Scientist: How does a small protein grip a surface where exposed loop backbone, aromatic rings and charged side chains lie side by side? That is the problem posed by this site on the surface-adhesin protein E-like domain-containing protein of Trinickia symbiotica.

The target sequence is: MKLLRRLLICFVALAASSQSDAAQWVHLASERDLSYEVDMDSVKSGPDGYLEYVGKTLWKVPAMLSGATKPVAVSITRYQIDCDHKAWRAIDTNYMTAEGEPAGKAQPKDAAWTPIGPGTVVDLMFRKVC

The starting minibinder, 82 residues long, is: EEEEEEEEDVDDWPRIKLRVVGHDYELYFKIVDEETATVRARLKHVETGRSVNLKDIPIETLAMQLGISPSSLMRKMEEELQ

A model of the two together, with the target as the first chain:
């Protein structure tokens, strides 16, 4: 009487994985004001030998940020991590509105290195890639 | 070896309590450039007592590391500076 148990497993897996041609954003953290995702396919060694990756900040309430021309709902930031010194820096950030339109860029500040705080969002990424 | 001078005296700095990614933090901060909204800070992870010094960091960049809204962080800072 139990004929089709084995077929149900395949259908559940297929329903969960549909968007393969977009960047593969992995949820890293969620807070009341924002959520943070990482493109794990972007992780690579940069030309200067530091790890690089692209992160997305989803602002739940659009905000005017430095370098923005419109309220920002999405920030796409290219990060570097120094695994040896446990430090990070942002190379550049592109802003988008809630409608997906360009909303400006953050100006690089000499790409200064910042120590990674224990248990922070960047520390989560450091632990994944270092 | 002798005593280190890396530990800044932050007792007189404004302090914000934050909860981020399930962790409690104390953020000691001092404005170093109002035009660029840049601060010097010590971020202390309360549960472990570990801390890190952050020099000349824009408030927006600090908010990114903490995973919180810059507007929320700026409001908390303004409240502590009054």
């Amino acid at each position: 009487m139990k004929l089709l148990r084995r077929l149900l497993i395949c259908f559940v897996a297929l329903a969960a994985s549909s968007q393969s041609d977009a960047a593969q954003w992995v949820h890293l953290a969620s807070e009341r004001d924002l959520s943070y995702e990482v493109d794990m396919d972007s992780v690579k060694s940069g030309p200067d030998g530091y790890l690089e990756y692209v992160g997305k900040t989803l602002w739940k309430v659009p905000a005017m940020l430095s370098g923005a021309t419109k309220p920002v709902a999405v920030s796409i930031t290219r990060y570097q991590i120094d695994c040896d010194h446990k430090a990070w820096r942002a190379i550049d950030t592109n802003y988008m509105t809630a409608e997906g339109e360009p909303a400006g860029k953050a100006q690089p500040k000499d790409a200064a290195w910042t120590p990674i705080g224990p248990g922070t969002v960047v520390d989560l990424m450091f632990r994944k890639v270092c | 070896e002798e005593e280190e001078e890396e530990e800044e005296d932050v007792d007189d700095w404004p302090r914000i309590k934050l909860r981020v990614v399930g962790h409690d933090y104390e953020l000691y901060f001092k404005i170093v450039d109002e035009e660029t909204a840049t601060v010097r800070a010590r971020l202390k992870h309360v549960e472990t007592g570990r801390s890190v010094n952050l020099k000349d960091i824009p408030i927006e960049t600090l908010a990114m590391q903490l995973g919180i809204s810059p507007s929320s962080l700026m409001r908390k800072m303004e409240e502590e500076l009054q």

Colleague: Every structure and outcome we discuss comes from computational prediction, not measurement. Each variant mutates the running best binder and is compared with it.

Scientist: What does p.Ser69Thr do? The binder's loop residue Ser69 rests against target Asp33.

Colleague: The modelled interface holds level, so the starting design stays. Threonine leans on target Trp59 instead, while binder Gln65 loses a backbone hydrogen bond to target Val121, perhaps an even trade.

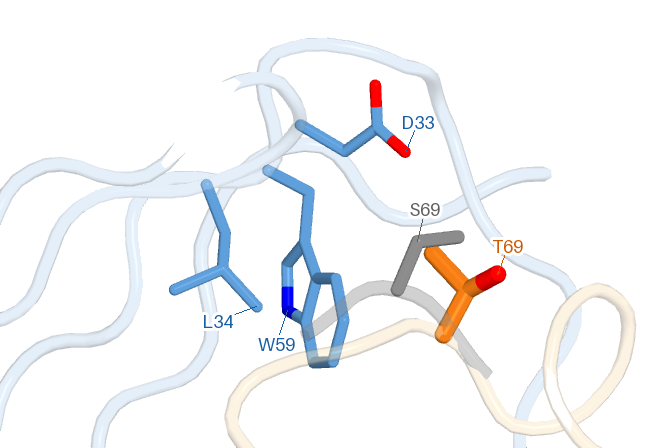
The site of p.Ser69Thr with target Asp33, Leu34 and Trp59; close-ups show old side chains in gray, new ones in orange and target residues in blue. Only one of the repeated predictions is pictured each time, with dashes for its possible hydrogen bonds; a bond that most other predictions lack is treated as absent in the text.

Scientist: And p.Ile68Val next door, where isoleucine only grazes target Leu34 and Trp59?

Colleague: The modelled interface is essentially unchanged, and Ile68 stays. Valine grazes those residues and target Asp33, so the missing carbon probably contributed little.

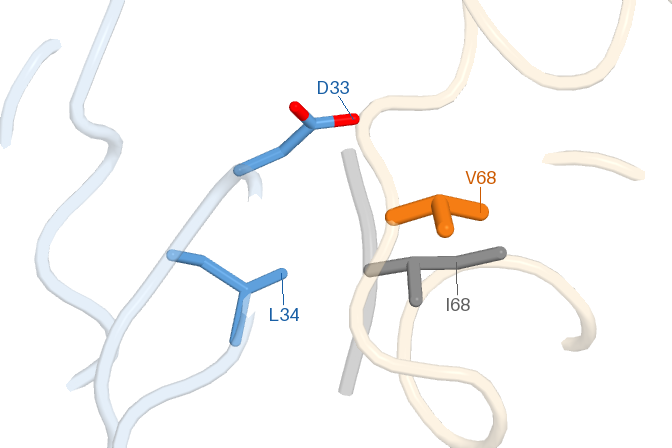
The site of p.Ile68Val with target Asp33 and Leu34.

Scientist: What about p.Glu2Ala, in the binder's acidic tail, with no lasting target contact?

Colleague: The modelled interface improves, making this the running best. Alanine makes no steady contact either, so the contacts don't explain the gain.

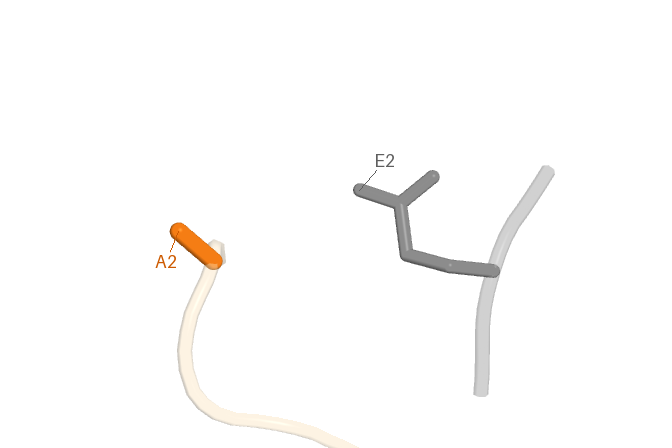
The site of p.Glu2Ala, with the old binder laid onto the new pose and no target residue close enough to draw.

Scientist: How do p.Glu1Gln, p.Leu54Phe and p.Gln65Ala fare together?

Colleague: Binder Glu1 has no stable partner, and Leu54, on a strand, lies against target Pro115. Gln65, in the first helix, nestles among target Trp88, Ile116, Thr120 and Val122 and hydrogen-bonds to the backbone of Pro115, Gly117 and Val121. The modelled interface deteriorates sharply, with no reliable placement of the binder, and the variant is dropped. Losing glutamine's amide is a plausible cause, but the mutations aren't separated.

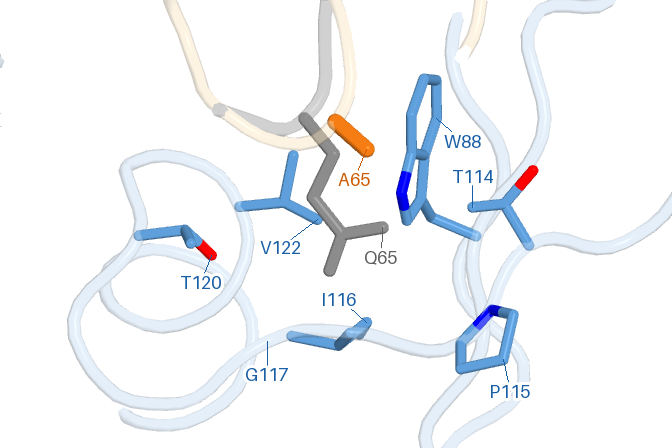
The site of p.Gln65Ala with target Trp88, Thr114, Pro115, Ile116, Gly117, Thr120 and Val122.

Scientist: What of p.Leu66Glu? That helix leucine just brushes target Thr120 and Val121.

Colleague: It brings a large deterioration of the modelled interface and leaves the binder's position uncertain, so Leu66 stays. A carboxylate may be costly in nonpolar surroundings, or may upset the binder's own packing.

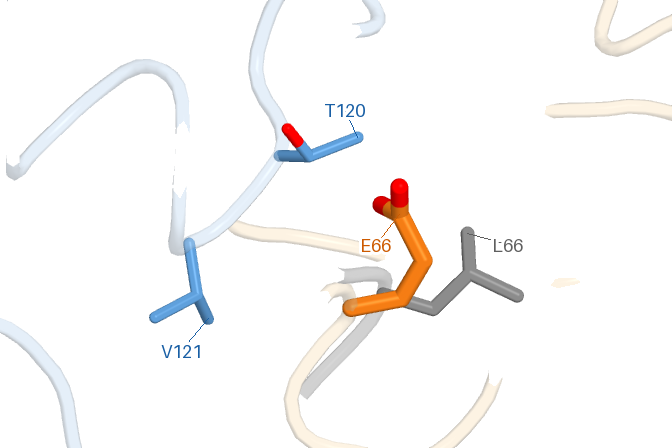
The p.Leu66Glu variant laid onto the earlier pose, with target Thr120 and Val121.

Scientist: Suppose we combine p.Ile57Val, p.Gln65Asn and p.Met77Ile?

Colleague: The binder's loop residue Ile57 skims target Thr114, Gln65 has the network I described, and Met77, in the second helix, has no steady target contact. The modelled interface deteriorates severely, no dependable pose emerges, and none is kept. Asparagine's shorter amide may not reach the target backbone, though the other mutations could share the blame.

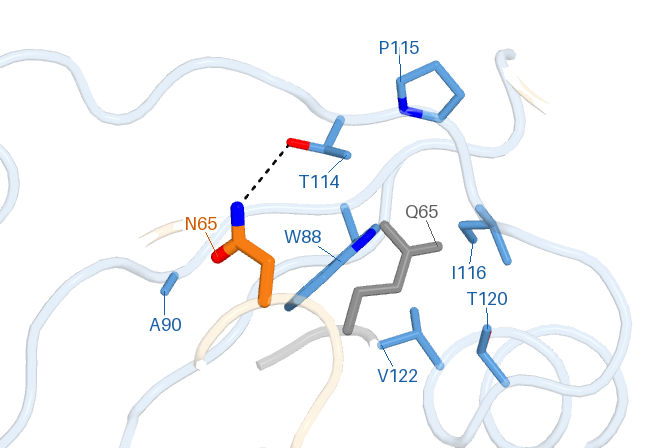
The site of p.Gln65Asn with target Trp88, Ala90, Thr114, Pro115, Ile116, Thr120 and Val122.

Scientist: And p.Ser69Pro? In the running best, that serine only lightly meets target Asp33, Leu34 and Trp59.

Colleague: Here the modelled interface improves, and Pro69 is carried forward. Its ring settles against target Leu34. Proline also restricts the backbone, so it may brace the loop in a way threonine cannot.

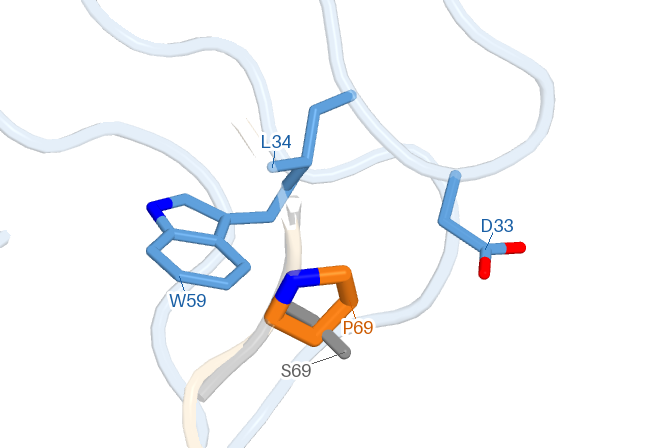
The site of p.Ser69Pro with target Asp33, Leu34 and Trp59.

Scientist: What follows from p.Glu60Lys, in the first helix, where glutamate makes glancing contact with target Ser66?

Colleague: The modelled interface deteriorates greatly, with no trustworthy pose, so Glu60 remains. So light a contact hardly explains that. Glutamate can accept a hydrogen bond from that serine's backbone, as in the starting design, and lysine's side chain cannot.

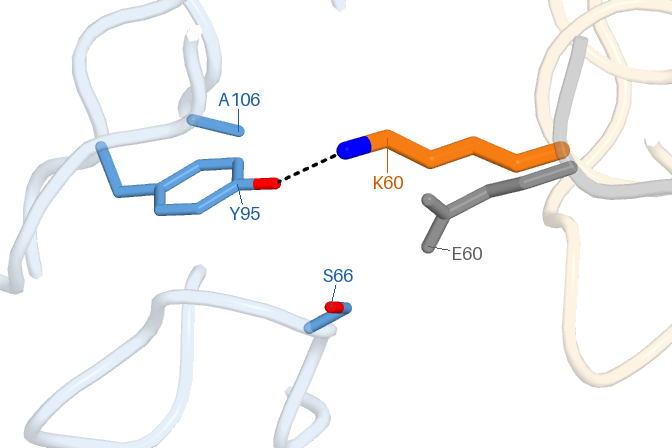
The site of p.Glu60Lys with target Ser66, Tyr95 and Ala106.

Scientist: How about p.Tyr25Phe, p.Leu54Tyr and p.Ser72Arg?

Colleague: The binder's strand residue Tyr25 hydrogen-bonds to the backbone of target Pro118, Gly119 and Thr120, and leans on Thr120. Binder Leu54 contacts target Pro115, while Ser72, in the second helix, has no regular partner. The modelled interface improves, and all three join the running best.

Phe25 lies against target Gly119 and Thr120. Tyr54 covers target Thr114 and Pro115 and hydrogen-bonds to the backbone of Pro115 and Gly117. Arg72 forms a salt bridge with target Glu31, despite the like charge of target Arg32 nearby. Any of these could contribute.

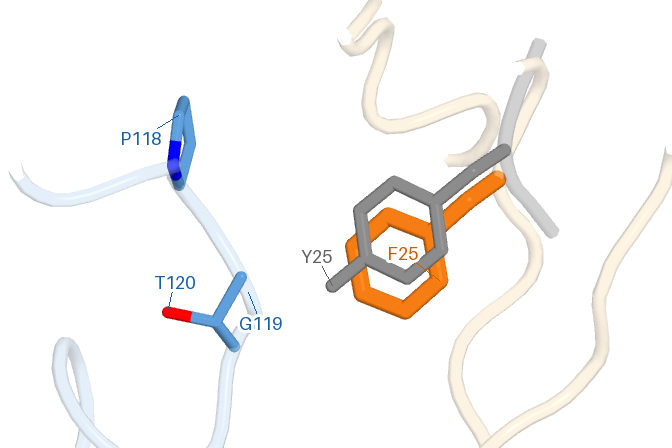
The site of p.Tyr25Phe with target Pro118, Gly119 and Thr120.

Scientist: What does p.Glu4Ser do, at a tail position without a steady target contact?

Colleague: It leaves the modelled interface about where it was and isn't kept. Serine finds no partner either, so removing tail charge evidently doesn't always help.

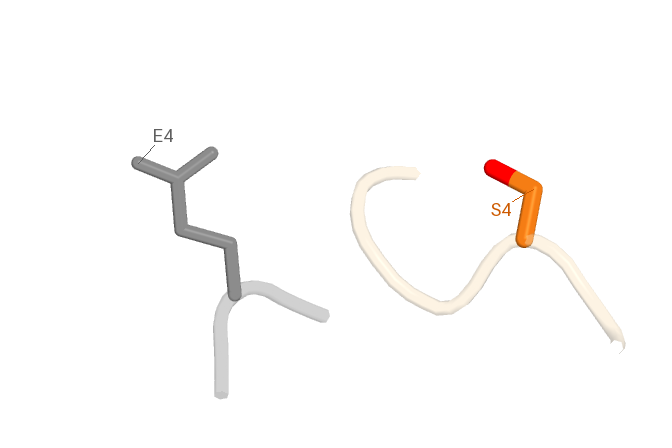
The site of p.Glu4Ser, with the old binder laid onto the new pose and no target residue within drawing range.

Scientist: And p.Phe25Tyr, restoring the hydroxyl to the ring that lies on target Gly119 and Thr120?

Colleague: The modelled interface deteriorates markedly, so Phe25 stays. Tyrosine hydrogen-bonds to the backbone of target Pro118 and Gly119, but binder Val21, His45 and Val52 lose their packing on target Ala29, Gly119 and Gly117, respectively. Accommodating the hydroxyl may disturb the surrounding fit. Earlier designs tolerated tyrosine, so this preference may depend on Tyr54 or Arg72.

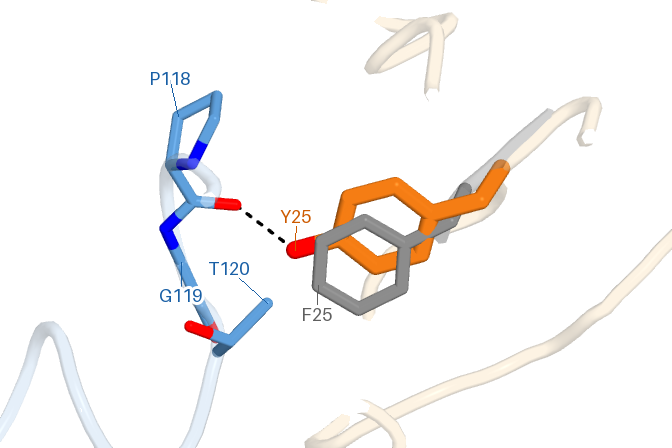
The site of p.Phe25Tyr with target Pro118, Gly119 and Thr120.

Scientist: What about p.Ile57Leu, where isoleucine now sits against target Thr114?

Colleague: No real change in the modelled interface results, and Ile57 stays. Leucine keeps that contact while neighbouring ones reshuffle, suggesting either shape serves.

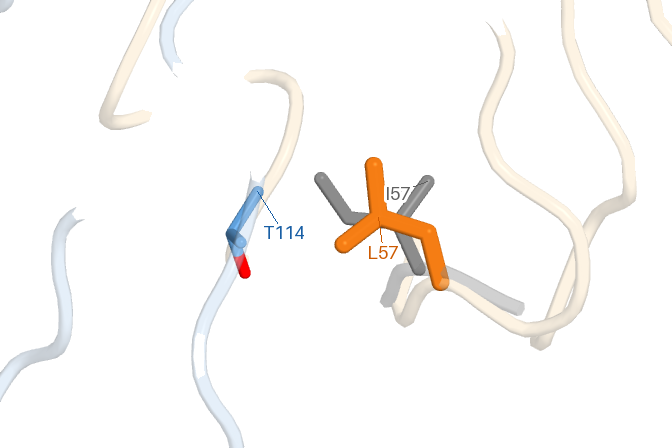
The site of p.Ile57Leu with target Thr114.

Scientist: And p.Met64Lys? This helix methionine rests on target Thr57 and Trp59.

Colleague: The modelled interface holds steady, so Met64 remains. Lysine lies along target Trp88 and hydrogen-bonds to target Thr77, while binder Ile57 and Gln65 lose contacts with target Thr114. The gains and losses may cancel.

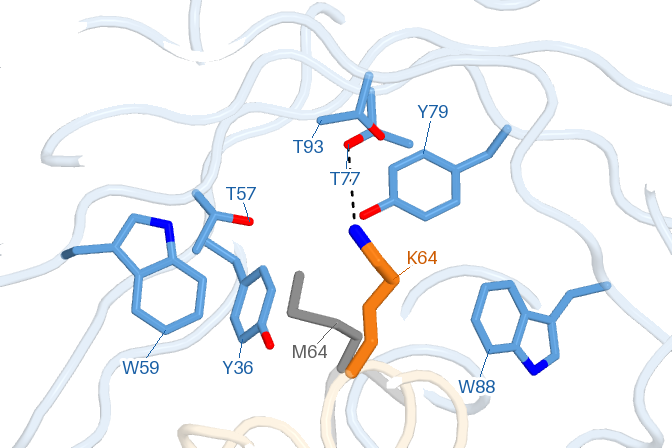
The site of p.Met64Lys with target Tyr36, Thr57, Trp59, Thr77, Tyr79, Trp88 and Thr93.

Scientist: What happens with p.Ile68Arg, given that isoleucine now leans on target Glu31?

Colleague: The modelled interface neither improves nor deteriorates appreciably, and Ile68 is retained. Arginine makes a salt bridge with target Glu31, but binder Val21, His23 and His45 lose packing contacts, which may offset it.

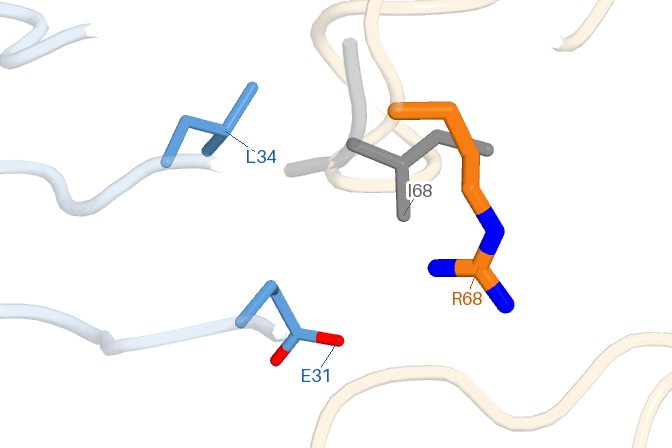
The site of p.Ile68Arg with target Glu31 and Leu34.

Scientist: And p.Asn53Lys, at a strand position that scarcely reaches target Pro115?

Colleague: Again the modelled interface is much the same, and Asn53 stays. Lysine is equally peripheral, so its charge probably finds little use.

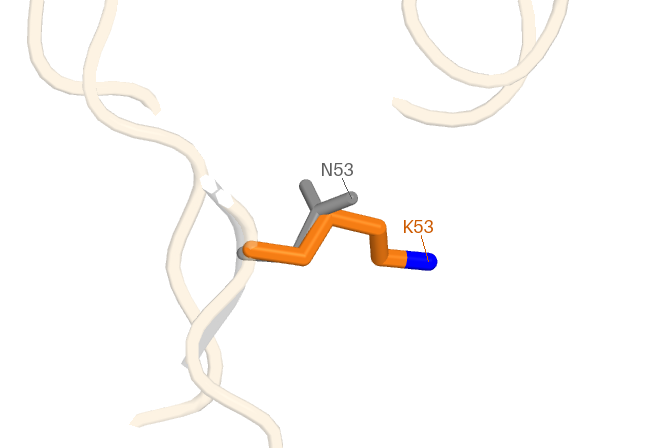
The site of p.Asn53Lys, with no target residue close enough to draw.

Scientist: How do p.His23Thr, p.Glu60Leu and p.Gln65Leu fare?

Colleague: The binder's strand residue His23 contacts target Gly119, and Glu60 hydrogen-bonds to the backbone of target Ser66. Binder Gln65 has its earlier network plus a hydrogen bond to target Thr114. The modelled interface deteriorates heavily, and the set is discarded.

The binder shifts. Thr23 still meets target Gly119, but Leu60 merely grazes target Trp59. Leu65 keeps packing on target Trp88, Thr120 and Val122 and its backbone bond to Val121, yet loses the bonds to Thr114, Pro115 and Gly117. Nonpolar bulk probably cannot replace those polar links, though no mutation is isolated.

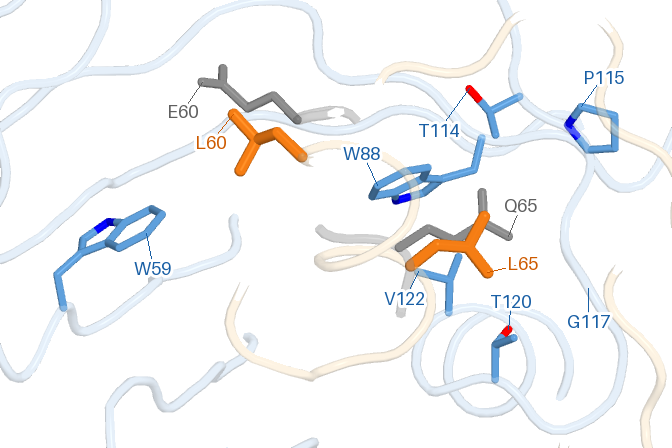
The sites of p.Gln65Leu and p.Glu60Leu with target Trp59, Trp88, Thr114, Pro115, Gly117, Thr120 and Val122.

Scientist: What of p.Arg50Met? The strand arginine lies on target Pro118, near the like charge of target Lys86.

Colleague: The modelled interface is effectively unaltered, so Arg50 stays. Methionine keeps the proline contact without the charge, suggesting that any repulsion matters little.

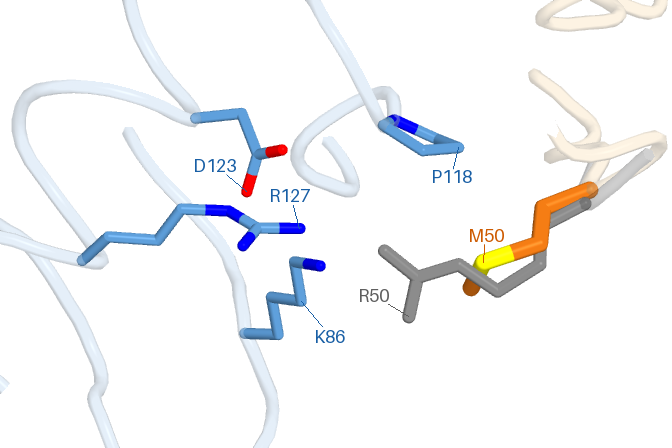
The site of p.Arg50Met with target Lys86, Pro118, Asp123 and Arg127.

Scientist: And p.Leu66Ile, where leucine still only brushes target Thr120 and Val121?

Colleague: This improves the modelled interface and becomes the running best. Isoleucine's contact is just as faint, and binder Tyr54 loses its hydrogen bond to target Gly117, so the contacts don't account for it. Given the glutamate result, nonpolar fit within the binder may matter here.

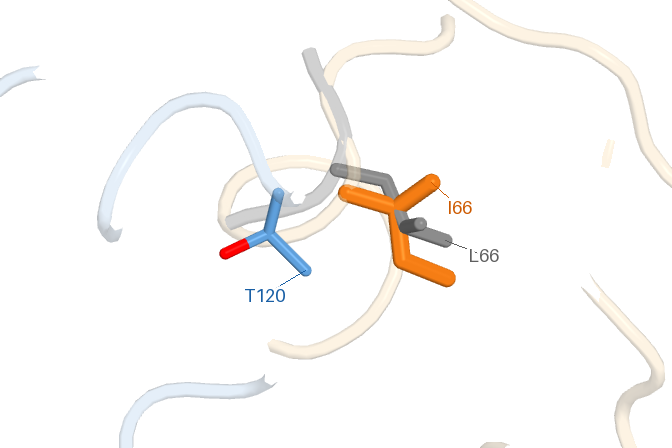
The site of p.Leu66Ile with target Thr120.

Scientist: What about p.Pro70Phe, in the second helix, where proline rests against target Trp59?

Colleague: The modelled interface stays comparable, and Pro70 is kept. Phenylalanine finds no steady target contact, and binder Glu60 loses its bond to the backbone of target Ser66. A new backbone hydrogen bond from binder Gly67 to target Tyr36 may compensate.

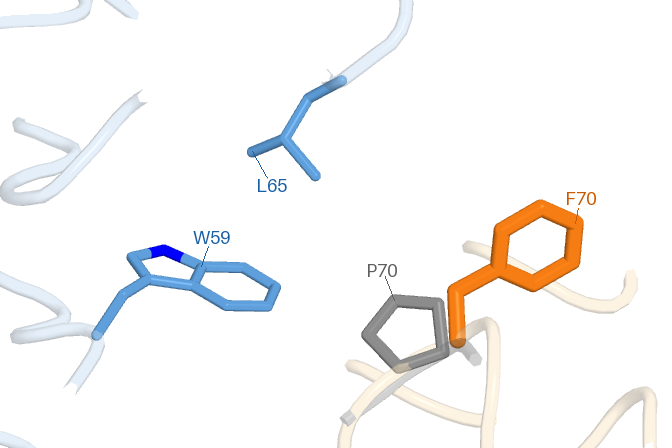
The site of p.Pro70Phe with target Trp59 and Leu65.

Scientist: Which design comes out best overall?

Colleague: The one carrying p.Glu2Ala, p.Tyr25Phe, p.Leu54Tyr, p.Leu66Ile, p.Ser69Pro and p.Ser72Arg. Its modelled interface is confidently predicted and greatly improved over the start, though real binding is unknown.

Its sequence is: EAEEEEEEDVDDWPRIKLRVVGHDFELYFKIVDEETATVRARLKHVETGRSVNYKDIPIETLAMQIGIPPSRLMRKMEEELQ

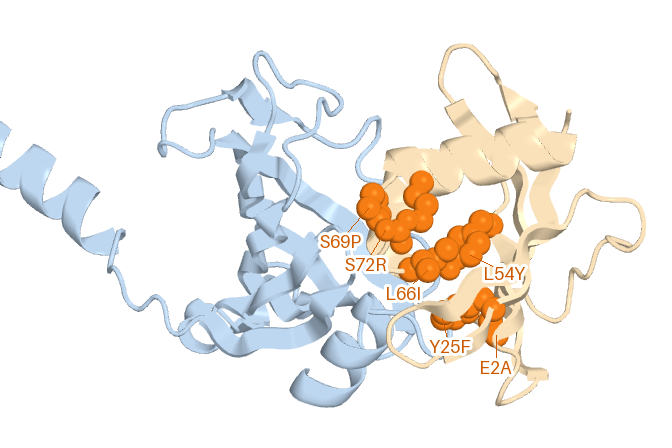
The final complex, with the target in pale blue, the binder in pale orange and side chains that differ from the start as orange spheres.

Scientist: So what does this target want from a binder?

Colleague: The predictions favor a close fit around the target loop from Thr114 to Thr120. Binder Gln65 appears central, packing beside target Trp88 while hydrogen-bonding to the loop's backbone. Every variant replacing it deteriorates, although each carries other mutations. Binder Phe25 and Tyr54 lay rings against that loop, with support from His23, His45, Arg50 and Val52.

Elsewhere, the predictions favor binder Glu60 facing target Ser66, a nonpolar residue at binder position 66, preferably isoleucine, and Pro69 against target Leu34. Binder Arg72 pairs with target Glu31 and Asp33, though its contribution, like Tyr54's, is never isolated. Binder positions 50, 53, 57, 64, 68 and 70 tolerate the substitutions tried.

The predictions argue against lysine at binder position 60, glutamate at 66 and, in the later design, tyrosine at 25. They also caution against adding a hydrogen bond or salt bridge at the expense of the packing around it.